# Redesigning a minibinder against a DUF6036 domain-containing protein

The starting design was a 66-residue minibinder that sat edge to edge with a strand of its target, a DUF6036 domain-containing protein from Bacteroidota. All structures and outcomes described here were computed, not measured.

Target sequence: MEFEAEVKVFLSLAQREGLRIIMVGGAAVNHHGYKRHSADIDLWIESSPENFNRLLTVLKAIGYEVDALPTKVLAAEQNISIKISPEQEIELITRFNPGCTFEEAWSRCVLAETDGVPLARYRVIGRDDLIESKVRSARPKDLLDVHELKRRKQ

Starting binder: MKKDDRAVIVIEENEEPGLYDVDLFLKGLQFSGIMTLEDLKELIKFAEEHKPDGVELEIVLLPSNQ

A model of the two together, with the target as the first chain:
Amino acid sequence: MEFEAEVKVFLSLAQREGLRIIMVGGAAVNHHGYKRHSADIDLWIESSPENFNRLLTVLKAIGYEVDALPTKVLAAEQNISIKISPEQEIELITRFNPGCTFEEAWSRCVLAETDGVPLARYRVIGRDDLIESKVRSARPKDLLDVHELKRRKQ
Amino acid sequence: MKKDDRAVIVIEENEEPGLYDVDLFLKGLQFSGIMTLEDLKELIKFAEEHKPDGVELEIVLLPSNQ
């Protein structure tokens, strides 16, 4: 998976600060070997006060003047979108349901590394949790992804 | 883009009565969610408290389909 430089910088800073995020959505499908285009980077973020403080530190490091988040973000009822480059957007998803808790999904993540500079290590949702998340959403594109993911051996 | 002086709230009625699809654009970030009117009032207060000095908060009501 190749990210634009600005996404790699975000992931590198997230690693540095210990930000708890799990890559989901189309980018996760690409990681598990089913190639499709995705312009957006979807990250499931742990909804805890400590983790949101780490997010604020990361956002400040990339140049955003942000000291607080809306109450509904803290309550996992709003998402945060970052237009990280002209072509790509990071969406931080506060409420995501693959049929398990954040900590359970975290323990089953696949560890990945960016290609090139900056080097960053990040977590991708596990194949079974990804499939479950798409079964639960049941949109036509999600059902296609489920069929492709199930046909491929890890 | 990180230096963005905008402070804008975009509001659209949700299909569910009493709920609104709301986007807050503030200092280059976008906060998106569905909320009640009371929650929206709280978001407006947040935006007023955190917008850059000298910037006026803009509230945009999108038309609903009929």
């Amino acid at each position: 998976m190749e990210f634009e430089a600005e996404v790699k910088v975000f992931l590198s800073l997230a690693q540095r600060e210990g930000l708890r995020i799990i890559m989901v959505g189309g980018a996760a499908v690409n990681h598990h070997g089913y190639k499709r285009h995705s312009a957006d980077i979807d990250l499931w973020i742990e909804s805890s006060p400590e983790n949101f403080n780490r997010l604020l530190t990361v956002l400040k490091a990339i140049g955003y003047e942000v000291d607080a988040l809306p109450t509904k973000v803290l309550a996992a009822e709003q998402n945060i979108s970052i237009k990280i480059s002209p072509e790509q957007e990071i969406e931080l998803i506060t409420r995501f349901n693959p049929g398990c808790t954040f900590e359970e999904a975290w323990s089953r993540c696949v560890l990945a590394e960016t290609d090139g500079v900056p080097l960053a290590r990040y977590r991708v949702i596990g194949r079974d949790d990804l499939i479950e998340s798409k079964v639960r959403s049941a949109r036509p594109k999600d059902l296609l992804d489920v069929h492709e993911l199930k046909r491929r051996k890890q | 883009m990180k230096k963005d002086d905008r402070a804008v709230i975009v509001i659209e009625e949700n299909e569910e009565p009493g709920l609104y699809d709301v986007d807050l654009f503030l200092k280059g970030l976008q906060f998106s969610g569905i909320m009640t009117l009371e929650d929206l009032k709280e978001l407006i207060k947040f935006a007023e408290e955190h917008k850059p000095d000298g910037v006026e908060l803009e509230i945009v009501l999108l038309p609903s389909n009929q």

Binder Gln30 and Ser32, in the third strand, formed backbone hydrogen bonds with target Ser81 and Asn79. From the same strand, Leu29 rested against target Leu59, Tyr64, Val66 and Ile82, Phe31 met Leu69, Pro70, Val73 and Ile80, and Met35 touched Gln78. The binder's first helix presented Asp39, Glu42, Leu43, Phe46 and His50 to the target segment from Ala68 to Lys72.

Each trial was compared with the working design, the best found up to that point. Swaps always refer to binder residues.

## Trial 1

Gln30→Glu + Phe46→Tyr ranked worse. Glu30 preserved the strand pairing with target Ser81 but brought a negative charge near target Glu89, a possible source of repulsion. Tyr46 kept the ring's contacts with target Ala68, Leu69 and Pro70 and added a hydrogen bond to the Ala68 backbone. Elsewhere, binder His50 lost contact with Ala68, and binder Lys2 with target Gly63.

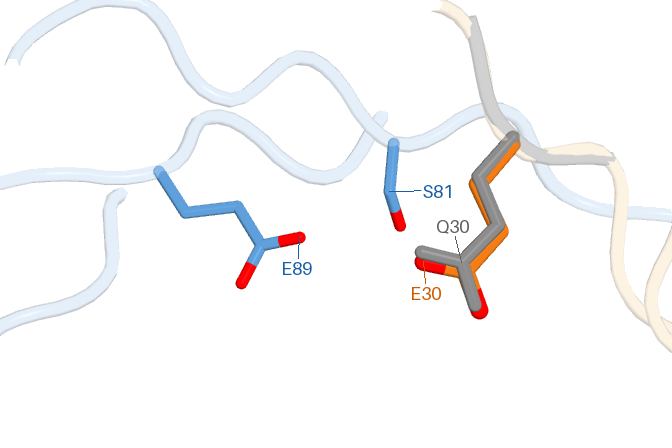
Gln30→Glu near target Ser81 and Glu89, with the old side chain in gray, the new one in orange and target residues in blue. In every panel, a dashed line is a polar contact in that particular model; the text counts only contacts that most of the models share.

## Trial 2

Ser32→Thr + Phe46→Ile ranked far worse, and the binder could no longer be placed reliably. Ser32 had paired with target Asn79 through its backbone, which threonine could also offer. The likelier cost was at position 46, where isoleucine lacks a broad face to lay over target Ala68, Leu69 and Pro70.

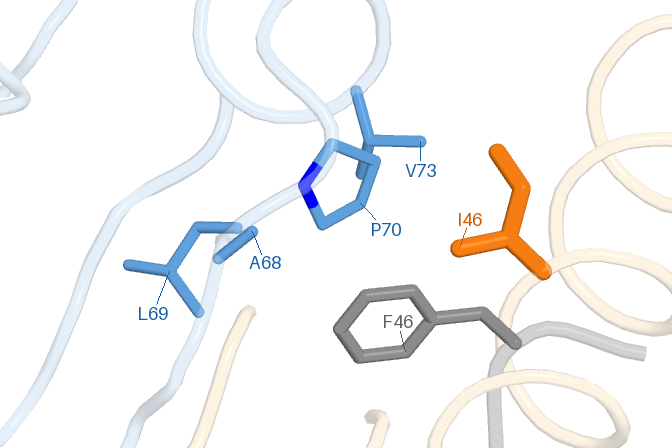
Phe46→Ile beside target Ala68, Leu69, Pro70 and Val73.

## Trial 3

With Leu29→Arg + Phe31→Ala, the design ranked far worse and had no dependable placement. Arginine brought a charge to the nonpolar patch around target Tyr64 and Ile82, while alanine removed the ring that had met Val73 and Ile80. Either could have disrupted the interface.

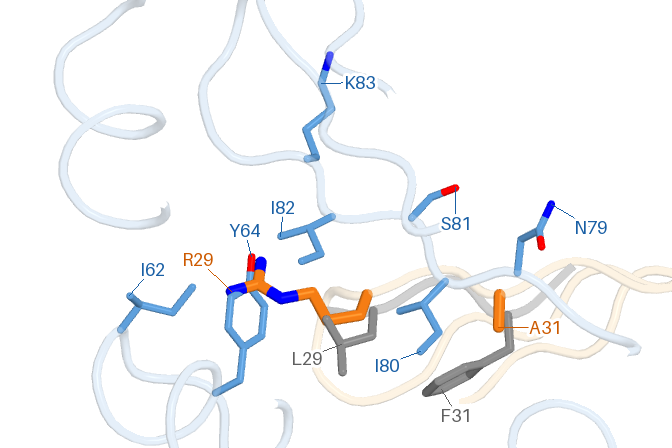
Leu29→Arg + Phe31→Ala laid onto the earlier pose, near target Tyr64, Ile80 and Ile82.

## Trial 4

Leu29→Ala + Phe46→Asn also ranked far worse, leaving the binder's position uncertain. Alanine is nonpolar but probably too short to fill leucine's place between target Val66 and Ile82. Asparagine, meanwhile, offered a small polar group where a ring had covered target Leu69 and Pro70.

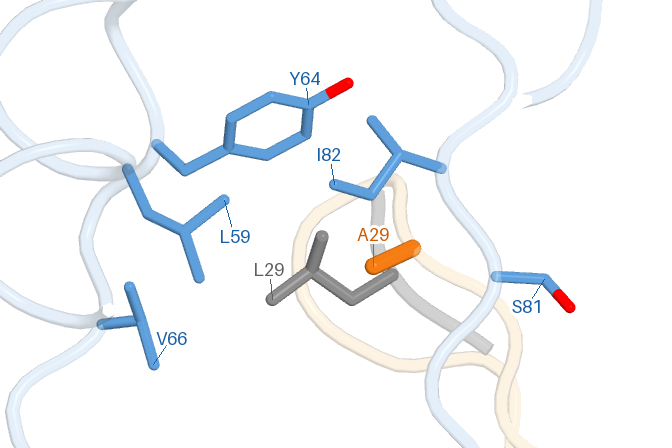
Leu29→Ala laid onto the earlier pose, near target Leu59, Tyr64, Val66 and Ile82.

## Trial 5

Glu42→Asp + Phe46→Gly ranked far worse, with no convincing model of the complex. Glu42 had hydrogen-bonded to target Thr71, which the shorter aspartate might not reach. Glycine removed the side chain at 46 entirely and, being flexible, may also have loosened the helix.

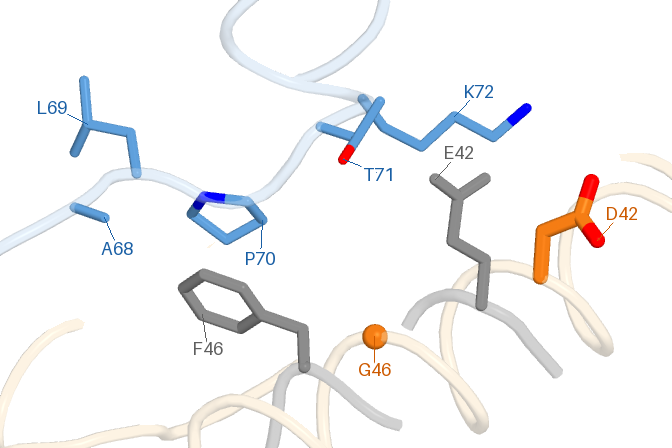
Glu42→Asp + Phe46→Gly along the target segment from Ala68 to Lys72.

## Trial 6

The pair Asp39→Tyr + Phe46→Val ranked far worse and gave no reliable placement. Asp39 had formed a salt bridge with target Lys72, although it also lay near the like-charged Glu77. Neutral tyrosine could not supply that bridge, and valine offered much less surface to target Pro70 and its neighbors.

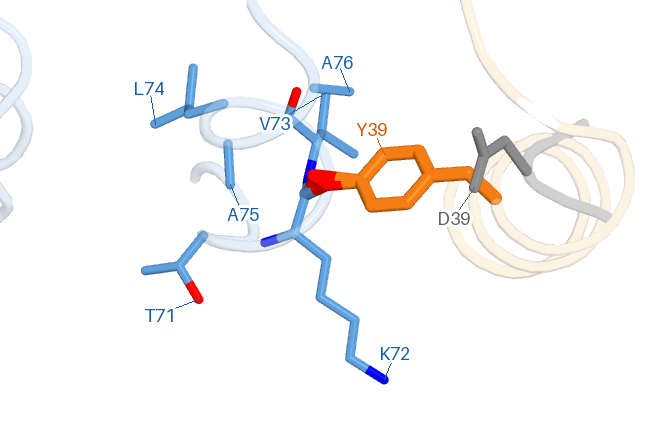
Asp39→Tyr near target Thr71, Lys72 and Val73.

## Trial 7

Arg6→Lys + Leu26→Met ranked about the same and was not kept. Neither the loop position 6 nor the strand position 26 touched the target consistently, before or after, and both swaps preserved the side chain's character. Binder Leu29 lost its contact with target Leu59 at no apparent cost.

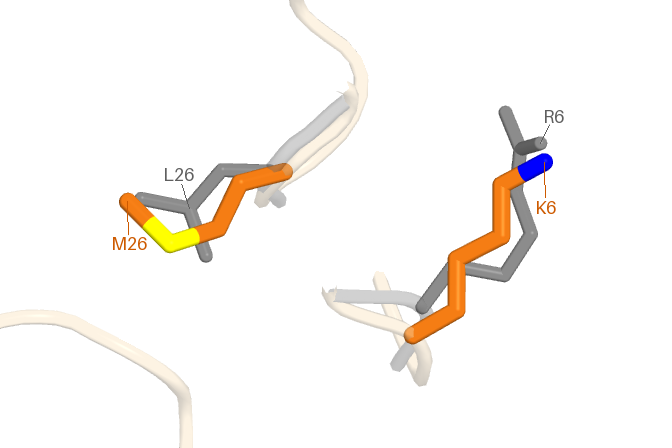
Arg6→Lys + Leu26→Met, with no target residue close enough to be drawn.

## Trial 8

Gly28→Val + Asp39→Tyr ranked worse. Loop residue Gly28 had only grazed target Tyr64, whereas valine rested against it and made a backbone hydrogen bond with target Lys83. Tyr39 exchanged the salt bridge for hydrogen bonds to target Gln78 and the Lys72 backbone.

Binder Ser32 also switched its backbone bond from Asn79 to Gln78, while Met35 lost Gln78 and Lys2 lost Gly63. The new contacts apparently did not repay the lost charge pair and altered strand pairing.

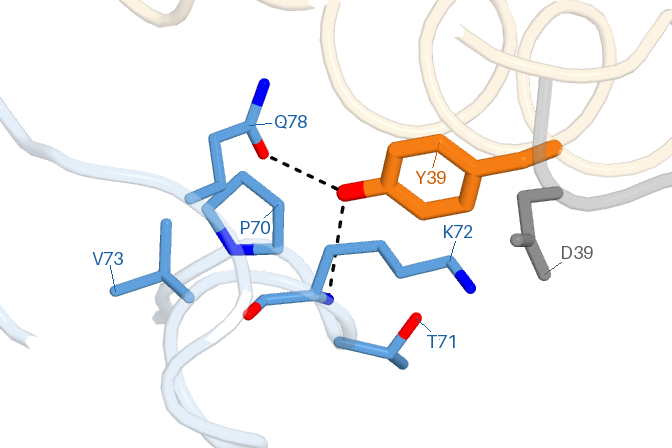
Asp39→Tyr beside target Lys72 and Gln78.

## Trial 9

After Gly28→Asn + Phe46→Val, the design ranked far worse and could not be positioned with confidence. Position 28 had accepted valine in trial 8 without losing the pose. Suspicion therefore fell mainly on the missing ring over target Ala68, Leu69 and Pro70, although asparagine may have contributed.

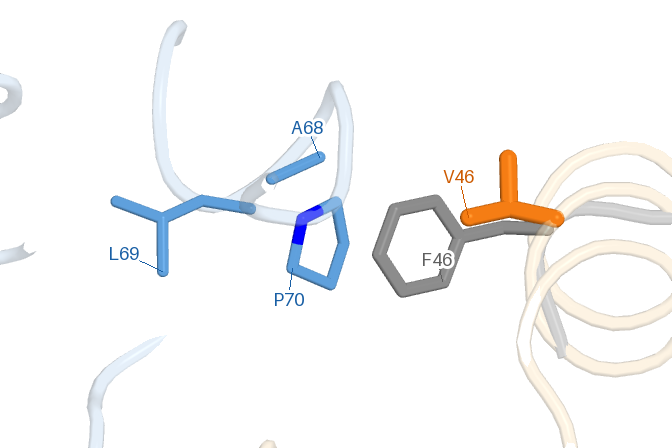
Phe46→Val laid onto the earlier pose, beside target Ala68, Leu69 and Pro70.

## Trial 10

Leu43→Asp + Pro52→Lys ranked better and became the working design. In the helix, Leu43 had leaned on target Pro70, and aspartate instead hydrogen-bonded to target Gln78. In a loop, Pro52 had made no lasting contact, but the long, positive lysine formed a salt bridge with target Glu65. Binder Phe31 also gained contact with Gln78.

Each swap supplied a complementary partner for a polar target side chain, so the gain could have come from either or both.

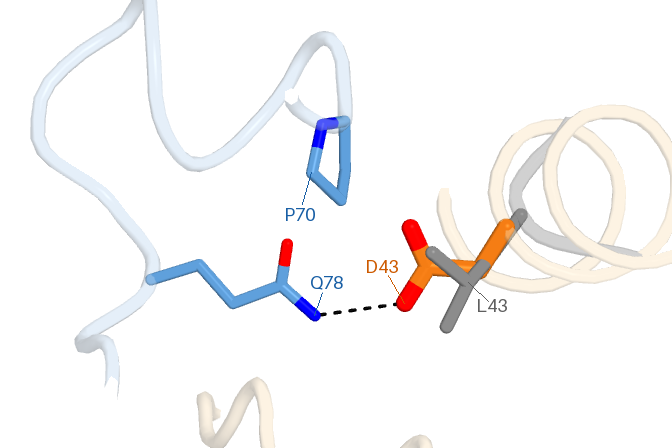
Leu43→Asp beside target Pro70 and Gln78.

## Trial 11

Glu42→His + Phe46→Met ranked far worse than the new working design, with no trustworthy placement. Glu42 no longer had a consistent target contact to lose, which pointed toward position 46. Methionine is large and nonpolar, so the surface at target Ala68, Leu69 and Pro70 may favor a flat, rigid ring in particular.

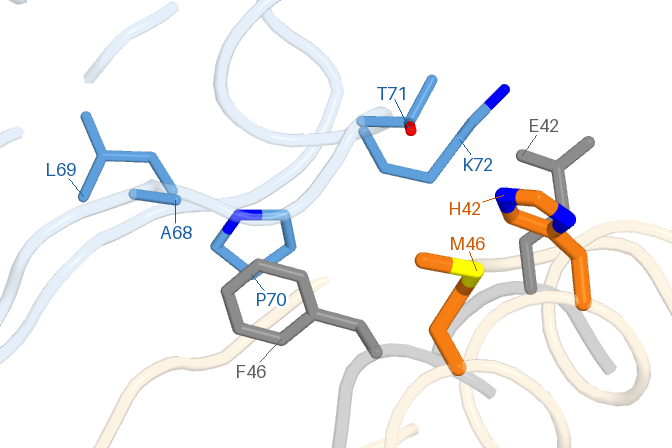
Glu42→His + Phe46→Met laid onto the earlier pose, along target Ala68 to Lys72.

## Trial 12

Phe31→Thr + Asp39→Tyr ranked far worse. Threonine still touched target Pro70, Val73 and Ile80 but no longer reached Leu69 or Gln78, and binder Leu29 lost target Ile82. Tyr39 lay against target Lys72 without a salt bridge. The drop exceeded that of trial 8, which shared Tyr39, suggesting that a small polar residue filled the site at 31 poorly.

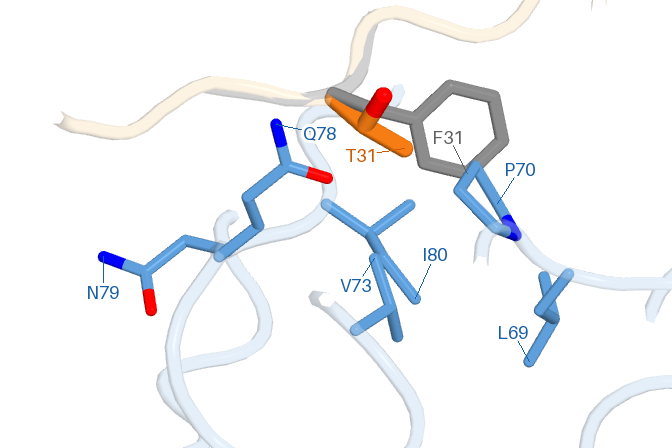
Phe31→Thr among target Leu69, Pro70, Val73 and Ile80.

## Trial 13

Leu29→Arg + Asp39→Gly ranked far worse, and the binder's location became uncertain. Arginine again put a charge where leucine had met target Leu59, Tyr64, Val66 and Ile82. Glycine removed the partner of target Lys72, so two different kinds of interaction were at stake.

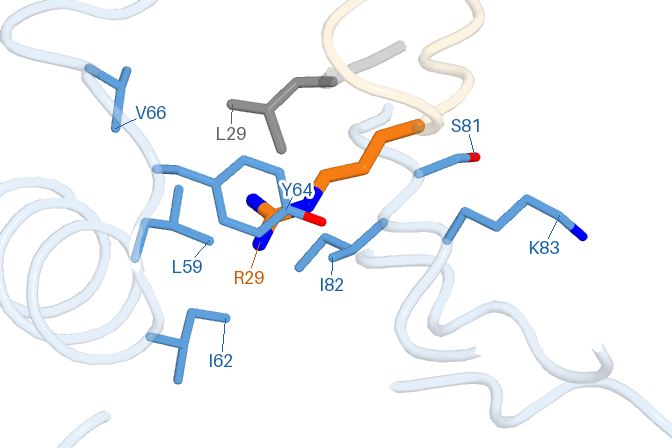
Leu29→Arg laid onto the earlier pose, near target Leu59, Tyr64, Val66 and Ile82.

## Trial 14

Met35→Phe + Asp43→Asn left the ranking essentially unchanged and was not adopted. Met35 had only brushed target Gln78 in the working design, while phenylalanine contacted both Gln78 and Lys72. Binder Lys27 gained a hydrogen bond to the backbone of target Glu65. Asn43 retained the bond to Gln78, suggesting that this interaction did not require a charge.

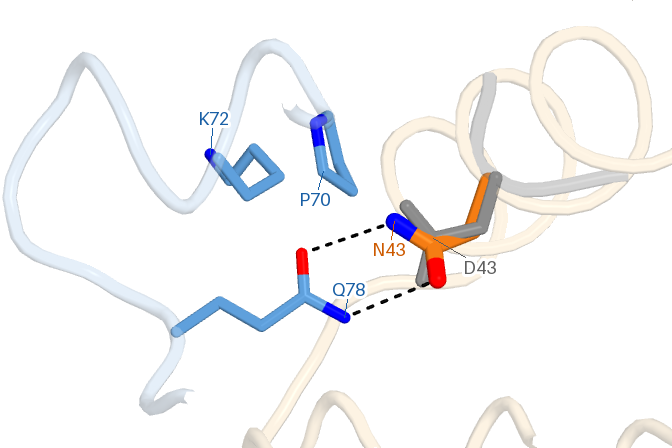
Asp43→Asn near target Pro70, Lys72 and Gln78.

## Trial 15

With Lys2→Val + Leu29→Lys, the design ranked far worse and lacked a credible placement. Lys2 had lain against target Gly63 and Tyr64 and hydrogen-bonded to the Ile62 backbone, contacts that short valine might not reproduce. Lysine at 29, like arginine, brought a charge that would be costly to bury against target Val66 and Ile82.

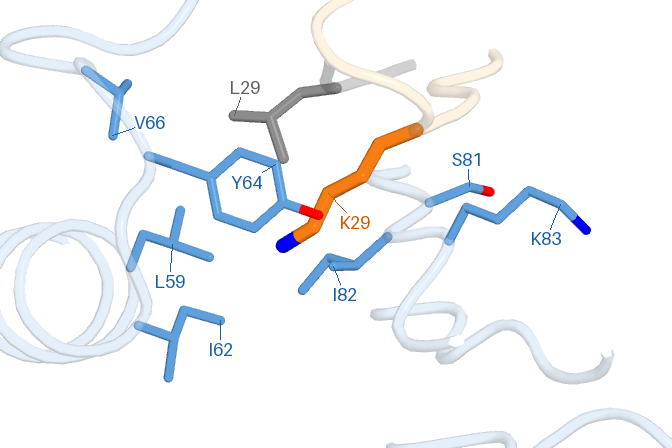
Leu29→Lys laid onto the earlier pose, near target Leu59, Tyr64, Val66 and Ile82.

## Trial 16

Phe31→Trp + Met35→Ser ranked far worse. Despite its size, tryptophan lost target Leu69 and Gln78, keeping Pro70, Val73 and Ile80. Ser35 merely skimmed target Lys72, and binder Ile34 gained a backbone hydrogen bond to that residue. Since Met35 had made little contact, a poor fit of the larger ring was the likelier explanation.

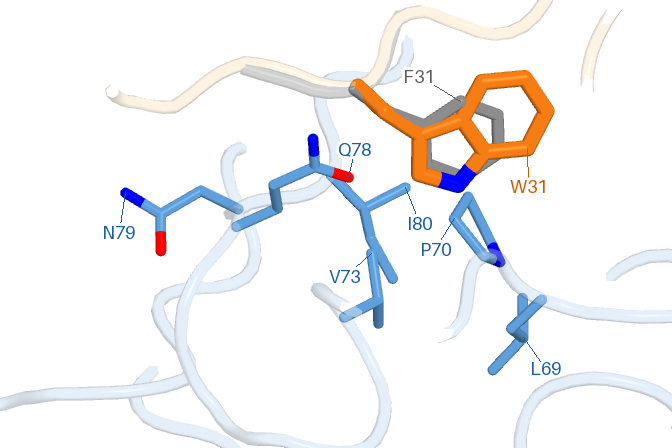
Phe31→Trp among target Leu69, Pro70, Val73 and Ile80.

## Trial 17

Lys3→Asp + Lys27→Phe ranked better, and this variant took over as the working design. Loop residue Lys27 had only fleeting contact with target Tyr64 and Glu65, whereas phenylalanine settled against Val66, plausibly extending the nonpolar contact beside binder Leu29. Binder Phe31 gave up its contact with target Gln78. Position 3 had no stable target contact in either form, so the contacts did not explain any part it played.

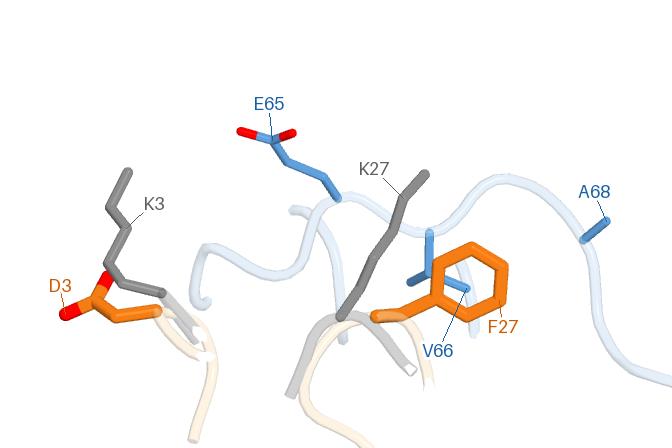
Lys3→Asp + Lys27→Phe, with target Glu65, Val66 and Ala68.

## Trial 18

Phe31→Ile + Phe46→Tyr ranked worse. Isoleucine kept target Pro70 and picked up Gln78 but lost Leu69, Val73 and Ile80, so nonpolar character alone seemed insufficient. As in trial 1, Tyr46 retained the ring's contacts and bonded to the target Ala68 backbone, while binder His50 lost Ala68. The hydroxyl may have displaced the histidine.

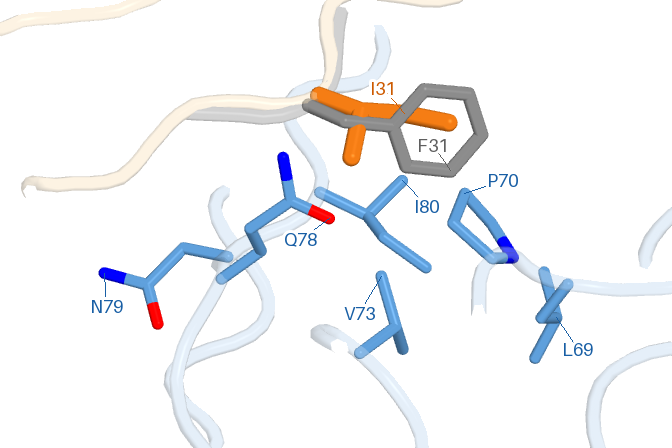
Phe31→Ile near target Leu69, Pro70, Val73, Gln78 and Ile80.

## Trial 19

Leu29→Lys + Phe31→Lys ranked far worse, with no reliable model of the complex. Leu29 had been resting on target Tyr64 and Ile82, and Phe31 on Leu69, Pro70, Val73 and Ile80. Covering these surfaces with lysines would probably have buried charges without partners.

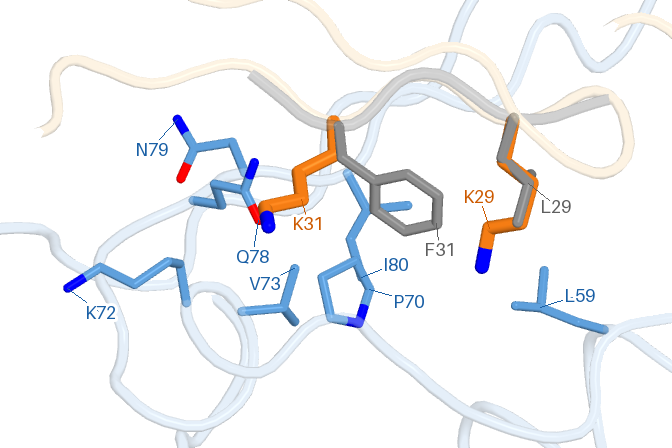
Leu29→Lys + Phe31→Lys laid onto the earlier pose, near target Leu59, Pro70, Val73 and Ile80.

## The final design

The best design overall came from trial 17 and carried Lys3→Asp + Lys27→Phe + Leu43→Asp + Pro52→Lys. It ranked far better than the start, and its interface was predicted with confidence.

Final binder: MKDDDRAVIVIEENEEPGLYDVDLFLFGLQFSGIMTLEDLKEDIKFAEEHKKDGVELEIVLLPSNQ

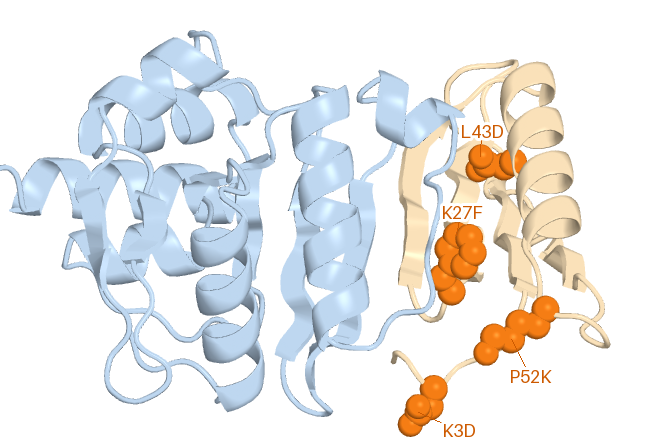
The final complex, with the target in pale blue, the binder in pale orange and the side chains that differ from the start as orange spheres.

## What this target wants from a binder

The predictions favor a binder strand paired with target Asn79 and Ser81 through positions 32 and 30, supported by three nonpolar side chains. These are Leu29 against target Tyr64 and Ile82, Phe31 against Leu69, Pro70, Val73 and Ile80, and Phe46 over Ala68, Leu69 and Pro70. Every variant that altered one of them ranked worse, although swaps always came in pairs and individual effects remain inferences.

Around this center, the models favor an acid at 39 for target Lys72, aspartate or asparagine at 43 for Gln78, lysine at 52 for Glu65 and phenylalanine at 27 for Val66.

They disfavor charged or very small residues at 29 and 31, an oversized ring at 31 and, more tentatively, an acid at 30 near target Glu89. Above all, they argue for keeping a ring at 46, where tyrosine was the only replacement that left the binder reliably placed, and even those variants ranked worse.